# A nanobody against a bacterial SRPBCC protein

The target was a bacterial protein of the SRPBCC family, possibly a single domain of it.

Target sequence: MRIRRRVSIEAAPETVWDVITDLRRASEWAPGFDDYPFISPDWPQQGSKATWRYHAGPLSFDFDLTITESLRGEALQITNRSLFGQGLEVYSFTNSGGITTVWYDGSDQPNEARLIEMMDRTMAGLKTYCERRAKEGSA

The site was largely hydrophobic. It comprised strands carrying Y54, A56, L59, F61 and F63, a turn at P58, a loop carrying L83, F84 and G85, and a helix presenting R114. The binder was a nanobody of 117 residues, numbered sequentially along its chain, as was the target.

Starting nanobody: QVQLQESGGGLVQPGGSLRLSCAASGSISSSDVVGWYRQAPGKQREPVAISGAFGITRYAEPVKGRFTISRDNAQNKVYLQMNSLKPEDTAVYYCWLVDAGTFEASWGQGTQVTVSS

The two are predicted to dock like this:
Amino acid sequence: MRIRRRVSIEAAPETVWDVITDLRRASEWAPGFDDYPFISPDWPQQGSKATWRYHAGPLSFDFDLTITESLRGEALQITNRSLFGQGLEVYSFTNSGGITTVWYDGSDQPNEARLIEMMDRTMAGLKTYCERRAKEGSA
Amino acid sequence: QVQLQESGGGLVQPGGSLRLSCAASGSISSSDVVGWYRQAPGKQREPVAISGAFGITRYAEPVKGRFTISRDNAQNKVYLQMNSLKPEDTAVYYCWLVDAGTFEASWGQGTQVTVSS
Repeated sequence: MRIRRRVSIEAAPETVWDVITDLRRASEWAPGFDDYPFISPDWPQQGSKATWRYHAGPLSFDFDLTITESLRGEALQITNRSLFGQGLEVYSFTNSGGITTVWYDGSDQPNEARLIEMMDRTMAGLKTYCERRAKEGSA
Repeated sequence: QVQLQESGGGLVQPGGSLRLSCAASGSISSSDVVGWYRQAPGKQREPVAISGAFGITRYAEPVKGRFTISRDNAQNKVYLQMNSLKPEDTAVYYCWLVDAGTFEASWGQGTQVTVSS
């Protein structure tokens, strides 16, 4: 399944990109993204790697992430591998009039309508978080 | 919401075999992750076997070479073939499924396996 989403955020594209790639703080805007047993020292450079550990009750599942394109404020491309298979996630960023549009394109995703709902909540959290951070920085 | 029901447990002598079945109330996608946990009296649940996407399987060290997980997605069933059973395999065995789209977990009620002379 291929999932395409966009969100408009009143923040600089570099701010949005930095929020997305700061894995240690991901849970501040995306609940459930709070366990990263490995983040390579060169994250988020191209070729860098991280592991996200998802907890489903007593079960845990590792998602191995590799950045395949990293242009701050412009582009971010990540492959993931897990027991659920592998996928490709592509982020692109455009800015006009102080509004950044983030375009997300996820391929090889599981065929589940509820994943779309989860992505919408995650994108809304990203918007709120980035806009708050931009306001605090301008004050 | 997927409901899971295990069957096939029972009493068996050391060295014997059992085949556990797990019936799901809904469709199992080829991308879903399914598996078995077990819990012996007074112990925490421990993983036994996992079947991931595209035929990936993993086994806990104590059961490698003796247990085989399989799945029949067309019939919405998961199996655990348990050979060369030992007294330390005595436990309640639980089937579980994690939905690939939502990552929500479902658990069965468990089936007792007892390995005793």

All structures and outcomes here came from computational prediction and may not match real binding. Each variant was compared with the reference, the best design up to that point, and all mutations were in the nanobody.

## CDR2 and CDR3 around the target's L83 and F84

The first variant combined A to P at position 53, D to S at position 99 and A to S at position 100. A53 had formed a backbone-to-backbone hydrogen bond with the target's L83 and rested against F84. D99 had grazed the target's F84, while A100 had contacted F84 and P110. By the score, the variant was far inferior. It had no reliable predicted pose. Proline lacks a backbone NH and restricts the chain, making it a suspect, though the three effects could not be separated.

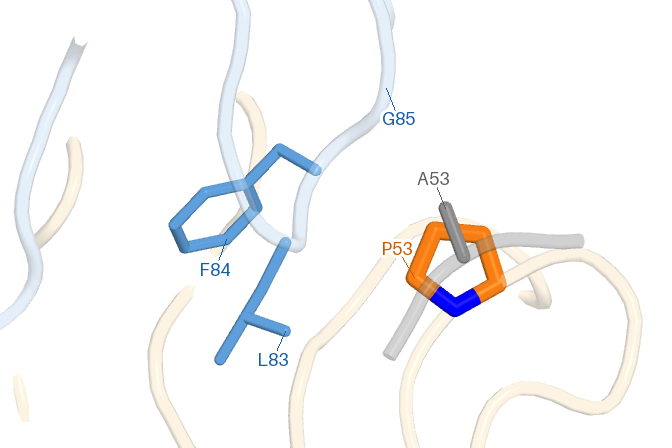
A to P at position 53 beside target L83, F84 and G85, with the old side chain gray, the new one orange and target residues blue. Each close-up shows one of several predicted models, with close polar atoms joined by dashes; the description keeps to bonds found in a majority of the models.

Next came I to R at position 50, G to L at position 52 and G to L at position 101. I50 and G52 had only brushed the target's L83, and G101 had lain lightly against its P110, E112 and L115. This combination also proved far inferior, and could not be placed with confidence. Replacing glycines may have crowded the interface or strained the loops.

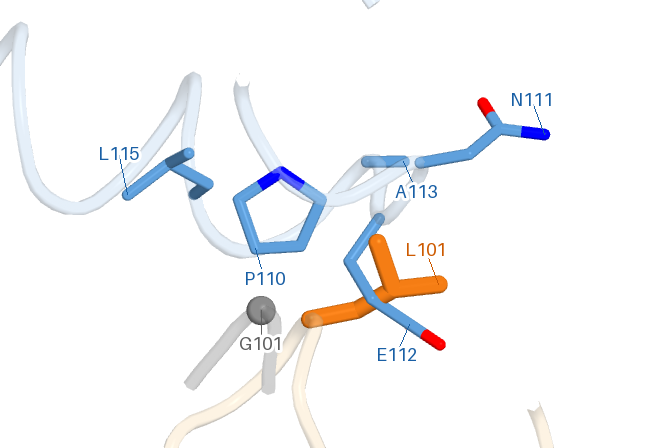
G to L at position 101, overlaid on the reference pose, with target P110, N111, E112, A113 and L115.

A to P at position 53 was then tested alone, at the residue that bonded to the target's L83 backbone and touched F84. The result was inferior by the score, with no dependable binding mode. Proline was therefore harmful by itself, probably because it disturbed the backbone pairing.

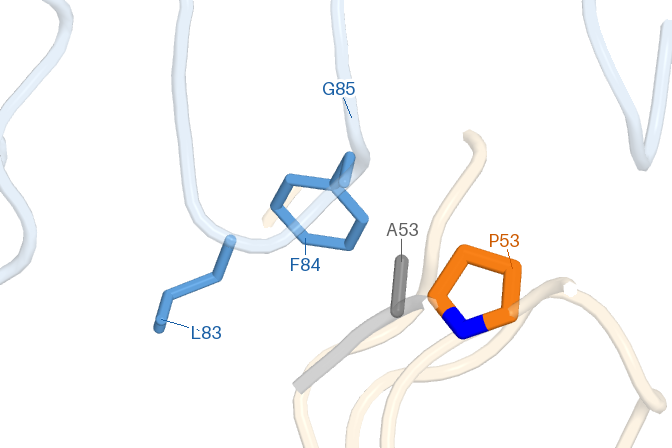
A to P at position 53, with target L83, F84 and G85.

R to T at position 58 shortened a CDR2 side chain that had just reached the target's L83. The score was essentially unchanged, and the starting design remained the reference. T58 made no lasting contact. The binder's I50 settled against L83 and its A105 against the target's A56, while its V33 lost F61. These small shifts may have offset one another.

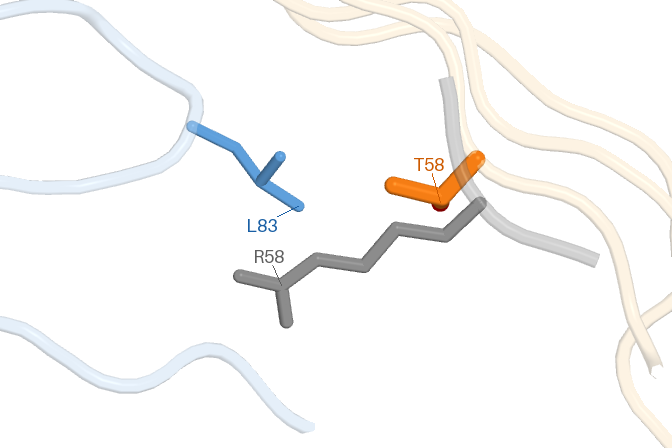
R to T at position 58, with target L83.

## CDR3 between the target's strands and helix

Another variant joined R to I at position 58, D to N at position 99 and F to D at position 103. R58 and D99 had been marginal contacts with the target's L83 and F84, respectively. F103 had nestled among the target's Y54, F63 and F84, with a backbone hydrogen bond to Y54. The score placed this variant far below the reference. No trustworthy pose emerged. Putting a carboxylate among aromatic rings was a plausible cause, since burying a charge costs its favorable contacts with water.

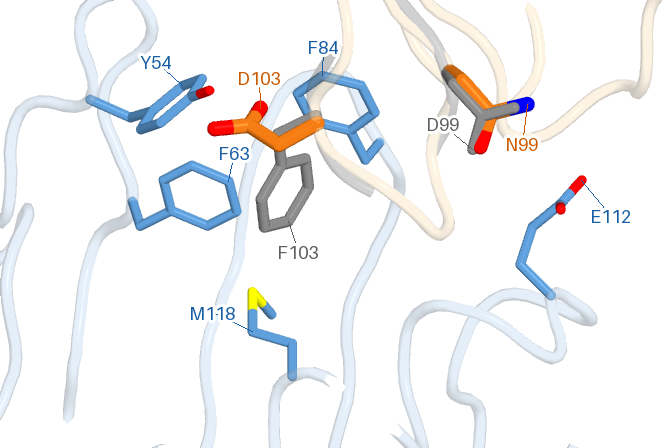
F to D at position 103 and D to N at position 99, overlaid on the reference pose, with target Y54, F63, F84, E112 and M118.

T to S at position 102 was paired with A to L at position 105. T102 had leaned on the target's R114, and A105 had scarcely reached its A56. The pair was superior by the score and became the reference. S102 kept the R114 contact, while L105 lay against the target's A56 and L59; the binder's W107 gave up L59. The longer leucine probably covered this hydrophobic patch better, although neither mutation was tested alone.

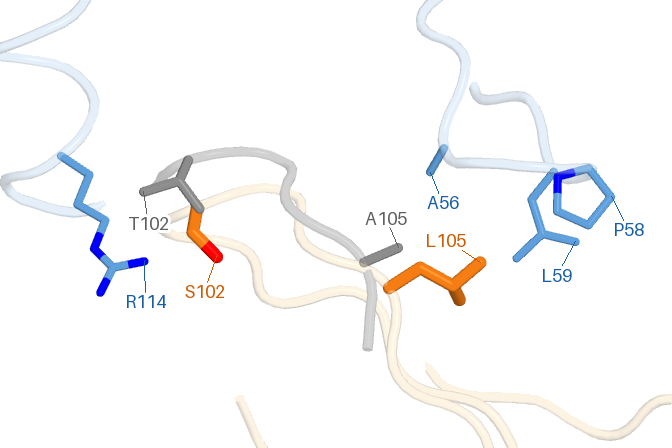
A to L at position 105 and T to S at position 102, with target A56, P58, L59 and R114.

On that background came I to W at position 50, F to Y at position 103 and L to V at position 105. I50 had skimmed the target's L83, F103 had sat among Y54, F63 and F84, and L105 had covered A56 and L59. The variant scored as inferior. Yet W50 pressed against L83, and Y103 and V105 kept their predecessors' partners. The binder's W107 regained L59, while its V33 lost F61. These contacts did not clearly explain the decline.

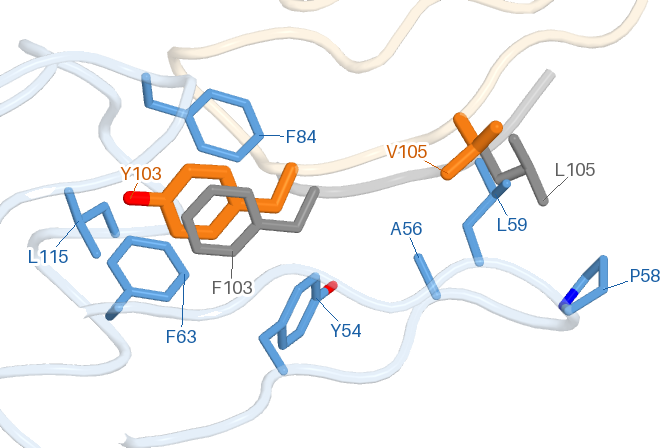
F to Y at position 103 and L to V at position 105, with target Y54, A56, P58, L59, F63, F84 and L115.

Three neighbors then changed together: G to R at position 101, S to A at position 102 and F to E at position 103. G101 had been at the edge of the target's R114 and L115, S102 against R114, and F103 in the aromatic pocket formed by Y54, F63 and F84. Judged by the score, this was far inferior, and its placement was uncertain. An acid in the pocket and the loss of glycine were both possible causes.

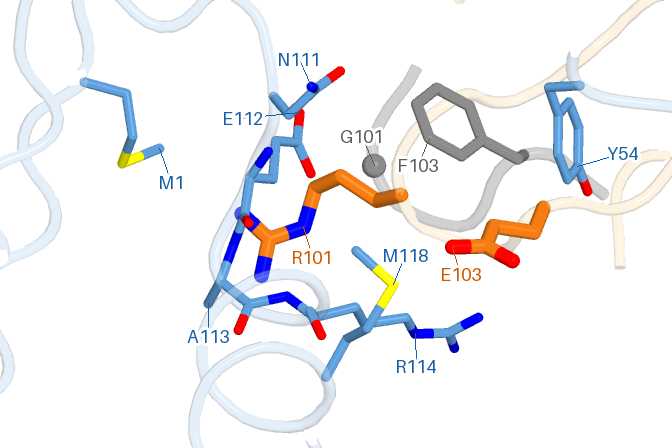
F to E at position 103 and G to R at position 101, overlaid on the reference pose, with target M1, Y54, N111, E112, A113, R114 and M118.

F to I at position 103 changed only the residue in that pocket. It gave an inferior score. I103 retained both the hydrogen bond and the packing with the target's Y54 but lost F63 and F84, and the binder's V33 lost F61. Hydrophobicity alone seemed insufficient: isoleucine branches close to the backbone, which may have kept it from filling the pocket.

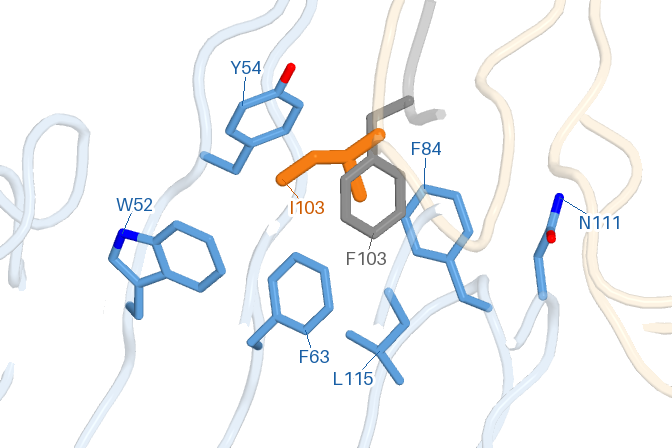
F to I at position 103, with target W52, Y54, F63, F84, N111 and L115.

W to V at position 96 was combined with G to N at position 101. W96 had lain across the target's L59 and F61, and G101 had only grazed R114 and L115. The outcome was far inferior by the score, without a credible pose. Valine offers much less surface than tryptophan, but replacing the glycine could also have contributed.

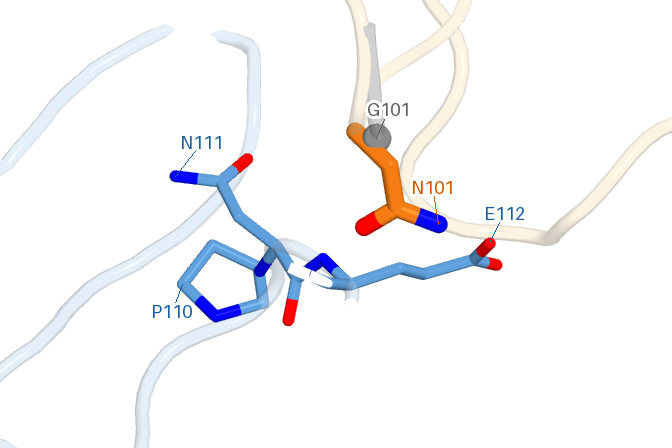
G to N at position 101, overlaid on the reference pose, with target P110, N111 and E112.

F to L at position 103 again replaced the ring held by the target's Y54, F63 and F84. This variant was superior by the score and was carried forward. L103 preserved all three contacts and the backbone hydrogen bond. Leucine branches at the same carbon as phenylalanine, one farther out than isoleucine, which may have let it reach the same walls. The contacts did not reveal why it surpassed phenylalanine.

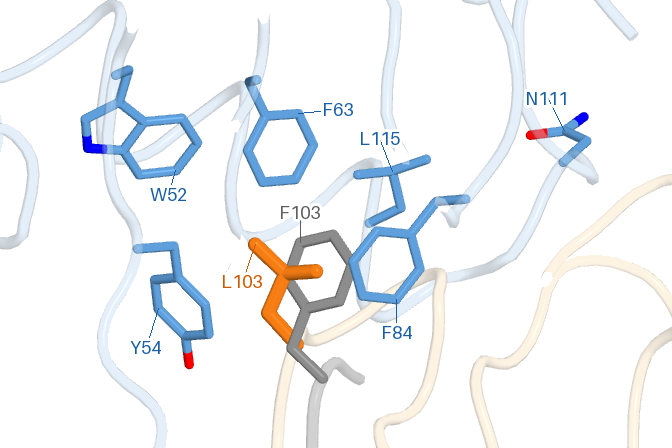
F to L at position 103, with target W52, Y54, F63, F84, N111 and L115.

G to I at position 52 then accompanied L to I at position 103. G52 had been in slight contact with the target's L83, and L103 had occupied the aromatic pocket. The score marked the pair as far inferior, and the prediction found no convincing pose. Isoleucine at 103 had already fared poorly, and added bulk at 52 may have compounded the problem.

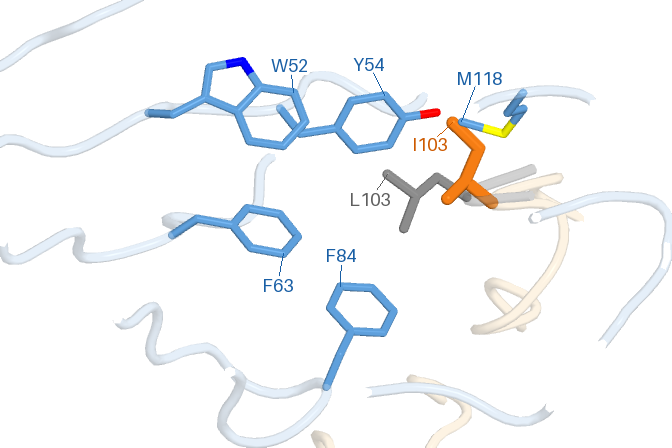
L to I at position 103, overlaid on the reference pose, with target W52, Y54, F63, F84 and M118.

## The target's L59–F61 patch and the CDR2 rim

W to M at position 96 replaced the ring system spanning the target's L59 and F61. Methionine was inferior by the score. It held L59 but not F61, while the binder's R58 lost L83 and its W107 lost P58. A narrow, flexible chain apparently could not cover the patch as a broad ring did.

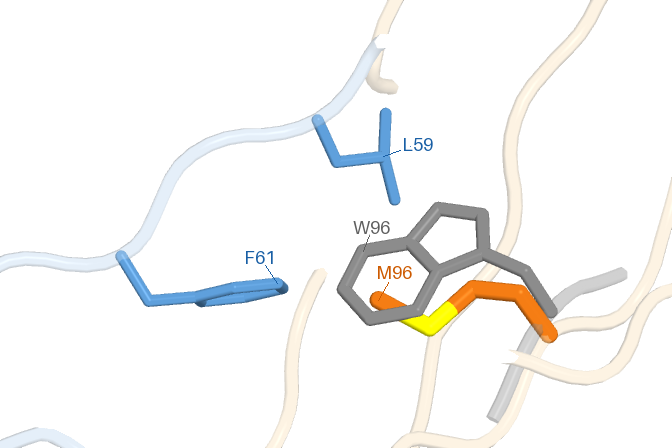
W to M at position 96, with target L59 and F61.

I to W at position 56 enlarged a residue that by then only brushed the target's L83. The variant came out inferior. W56 found no stable partner, and the binder's R58 lost L83. Elsewhere, binder residues S31 and A100 gained the target's P110 and F84, respectively, and D99 formed a salt bridge with R114. Extra contacts thus did not ensure a better score, and the tryptophan seemed to add bulk without useful packing.

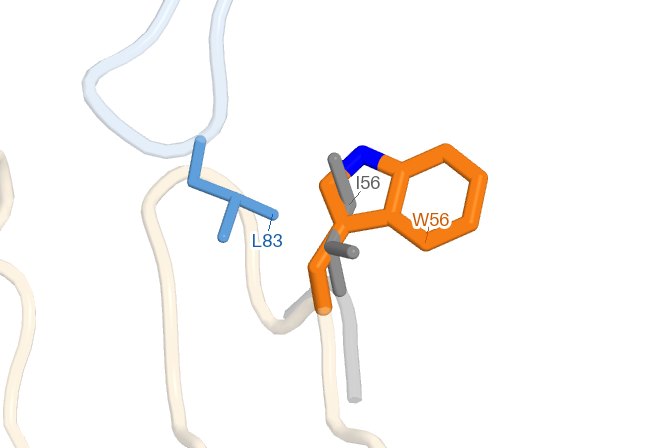
I to W at position 56, with target L83.

W to Q at position 96 put an amide where tryptophan had covered the target's L59 and F61. By the score this was far inferior, with no well-defined pose. The larger decline than with methionine suggested that the patch needed nonpolar character as well as breadth.

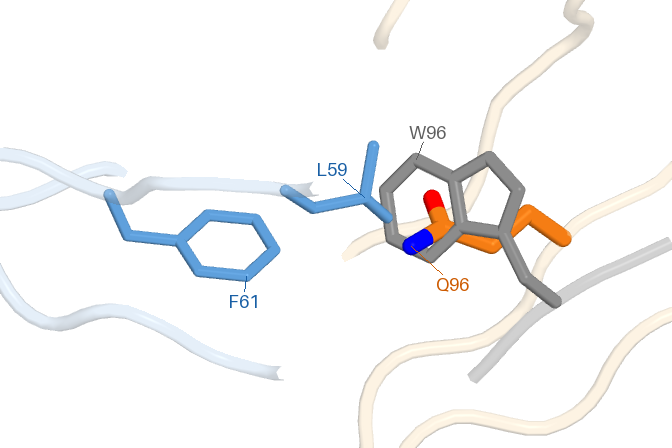
W to Q at position 96, with target L59 and F61.

F to E at position 54 replaced a CDR2 ring that had rested on the target's G85. The mutation earned a superior score and entered the reference. E54 had no persistent contact with the target, so no new interaction explained the gain. A charged residue may simply have suited a position that was probably exposed to water.

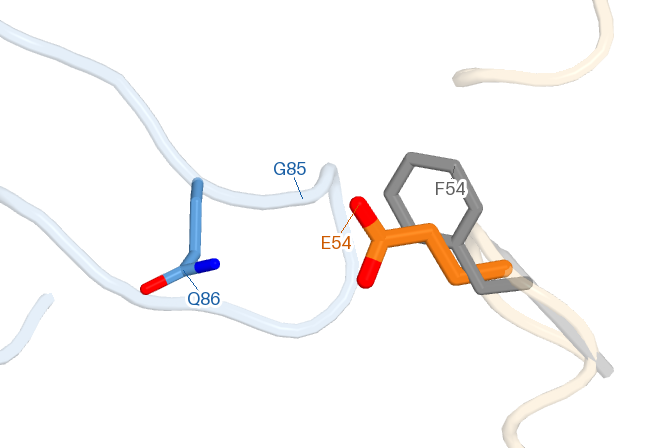
F to E at position 54, with target G85 and Q86.

## The loops beside the target's F84 and helix

A to P at position 53 was tried with E to G at position 54 and D to P at position 99. A53 had paired with the target's L83 backbone and touched F84, and E54 had lacked a partner. In this reference, D99 had a hydrogen bond to the target's N111 and a salt bridge to R114. The combination was far inferior by the score and could not be reliably positioned. Proline at 53 was already known to be unfavorable, and a second proline may have further distorted the binding loops.

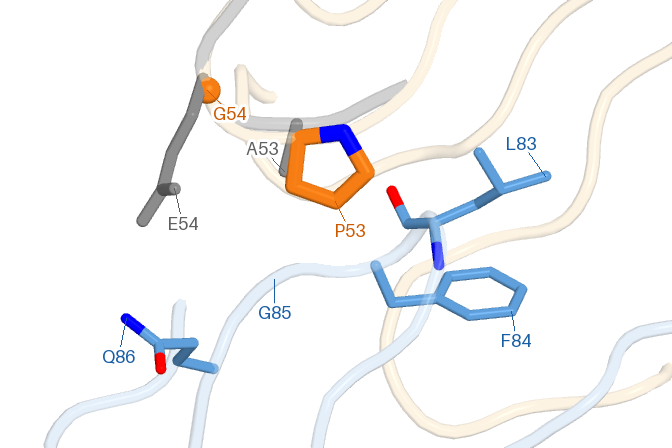
A to P at position 53 and E to G at position 54, overlaid on the reference pose, with target L83, F84, G85 and Q86.

S to N at position 31 came with A to G at position 100 and S to T at position 102. S31 had lightly touched the target's F84 and P110, A100 had grazed F84 and N111, and S102 had rested on R114. Together they were superior by the score and became the reference. N31 only skimmed F84 and D108, and G100 only F84, but the restored T102 contacted the helix at R114, L115 and M118. The starting T102 had packed against only R114, so glycine may have helped the loop settle closer, though no variant isolated this effect.

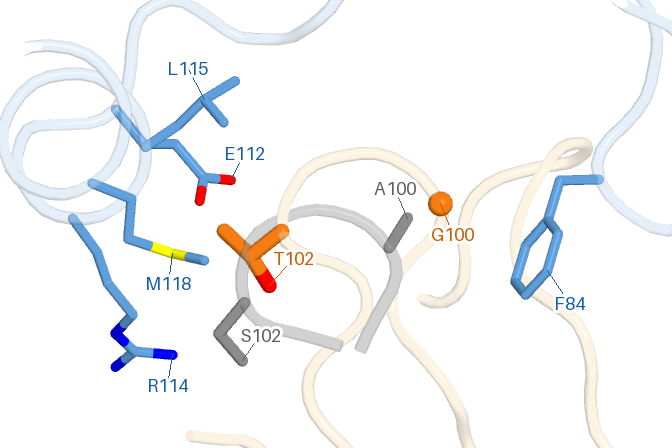
S to T at position 102 and A to G at position 100, with target F84, E112, R114, L115 and M118.

## What the target wants from a binder

That last variant was the best overall, far superior to the start by the score and with a confidently predicted interface. It differed from the start by carrying N31, E54, G100, L103 and L105.

Final nanobody: QVQLQESGGGLVQPGGSLRLSCAASGSISSNDVVGWYRQAPGKQREPVAISGAEGITRYAEPVKGRFTISRDNAQNKVYLQMNSLKPEDTAVYYCWLVDGGTLELSWGQGTQVTVSS

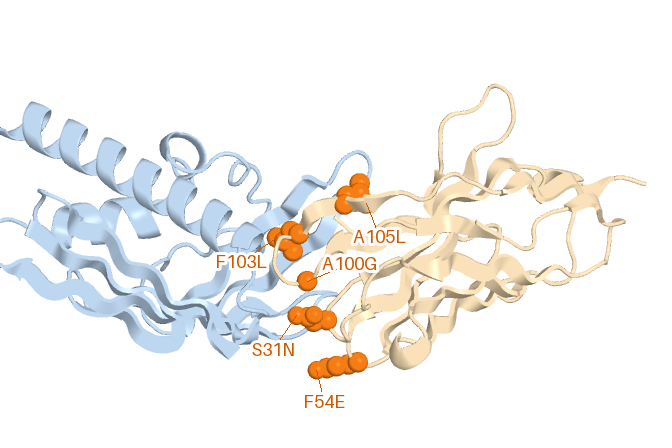
The whole final complex, with the target pale blue, the binder pale orange and side chains that differ from the start as orange spheres.

The predictions favored a hydrophobic core built around CDR3. Leucine suited binder position 103, packing against the target's W52, Y54, F63 and F84 while its backbone bonded to Y54. Position 96 favored tryptophan's broad surface over the target's L59 and F61, and the best design used leucine at 105 to cover A56 and L59. The binder's V33 and V98 supported this core at F61 and F84, as did its Y37 and W107 at P58, although these four were never varied.

Around the core, the favored design kept alanine at 53 for backbone pairing with the target's L83, threonine at 102 against the helix, and the untested E104 in a salt bridge with R114. Glutamate was preferred to phenylalanine at 54. The binder's D99 ended near the target's like-charged E112, a possible remaining weakness.

The predictions argued against proline at 53, isoleucine at 103, tryptophan at 56, and smaller or polar residues at 96. Acids at 103 and replacements for the glycines at 52 and 101 also appeared unfavorable, though they were tried only alongside other mutations.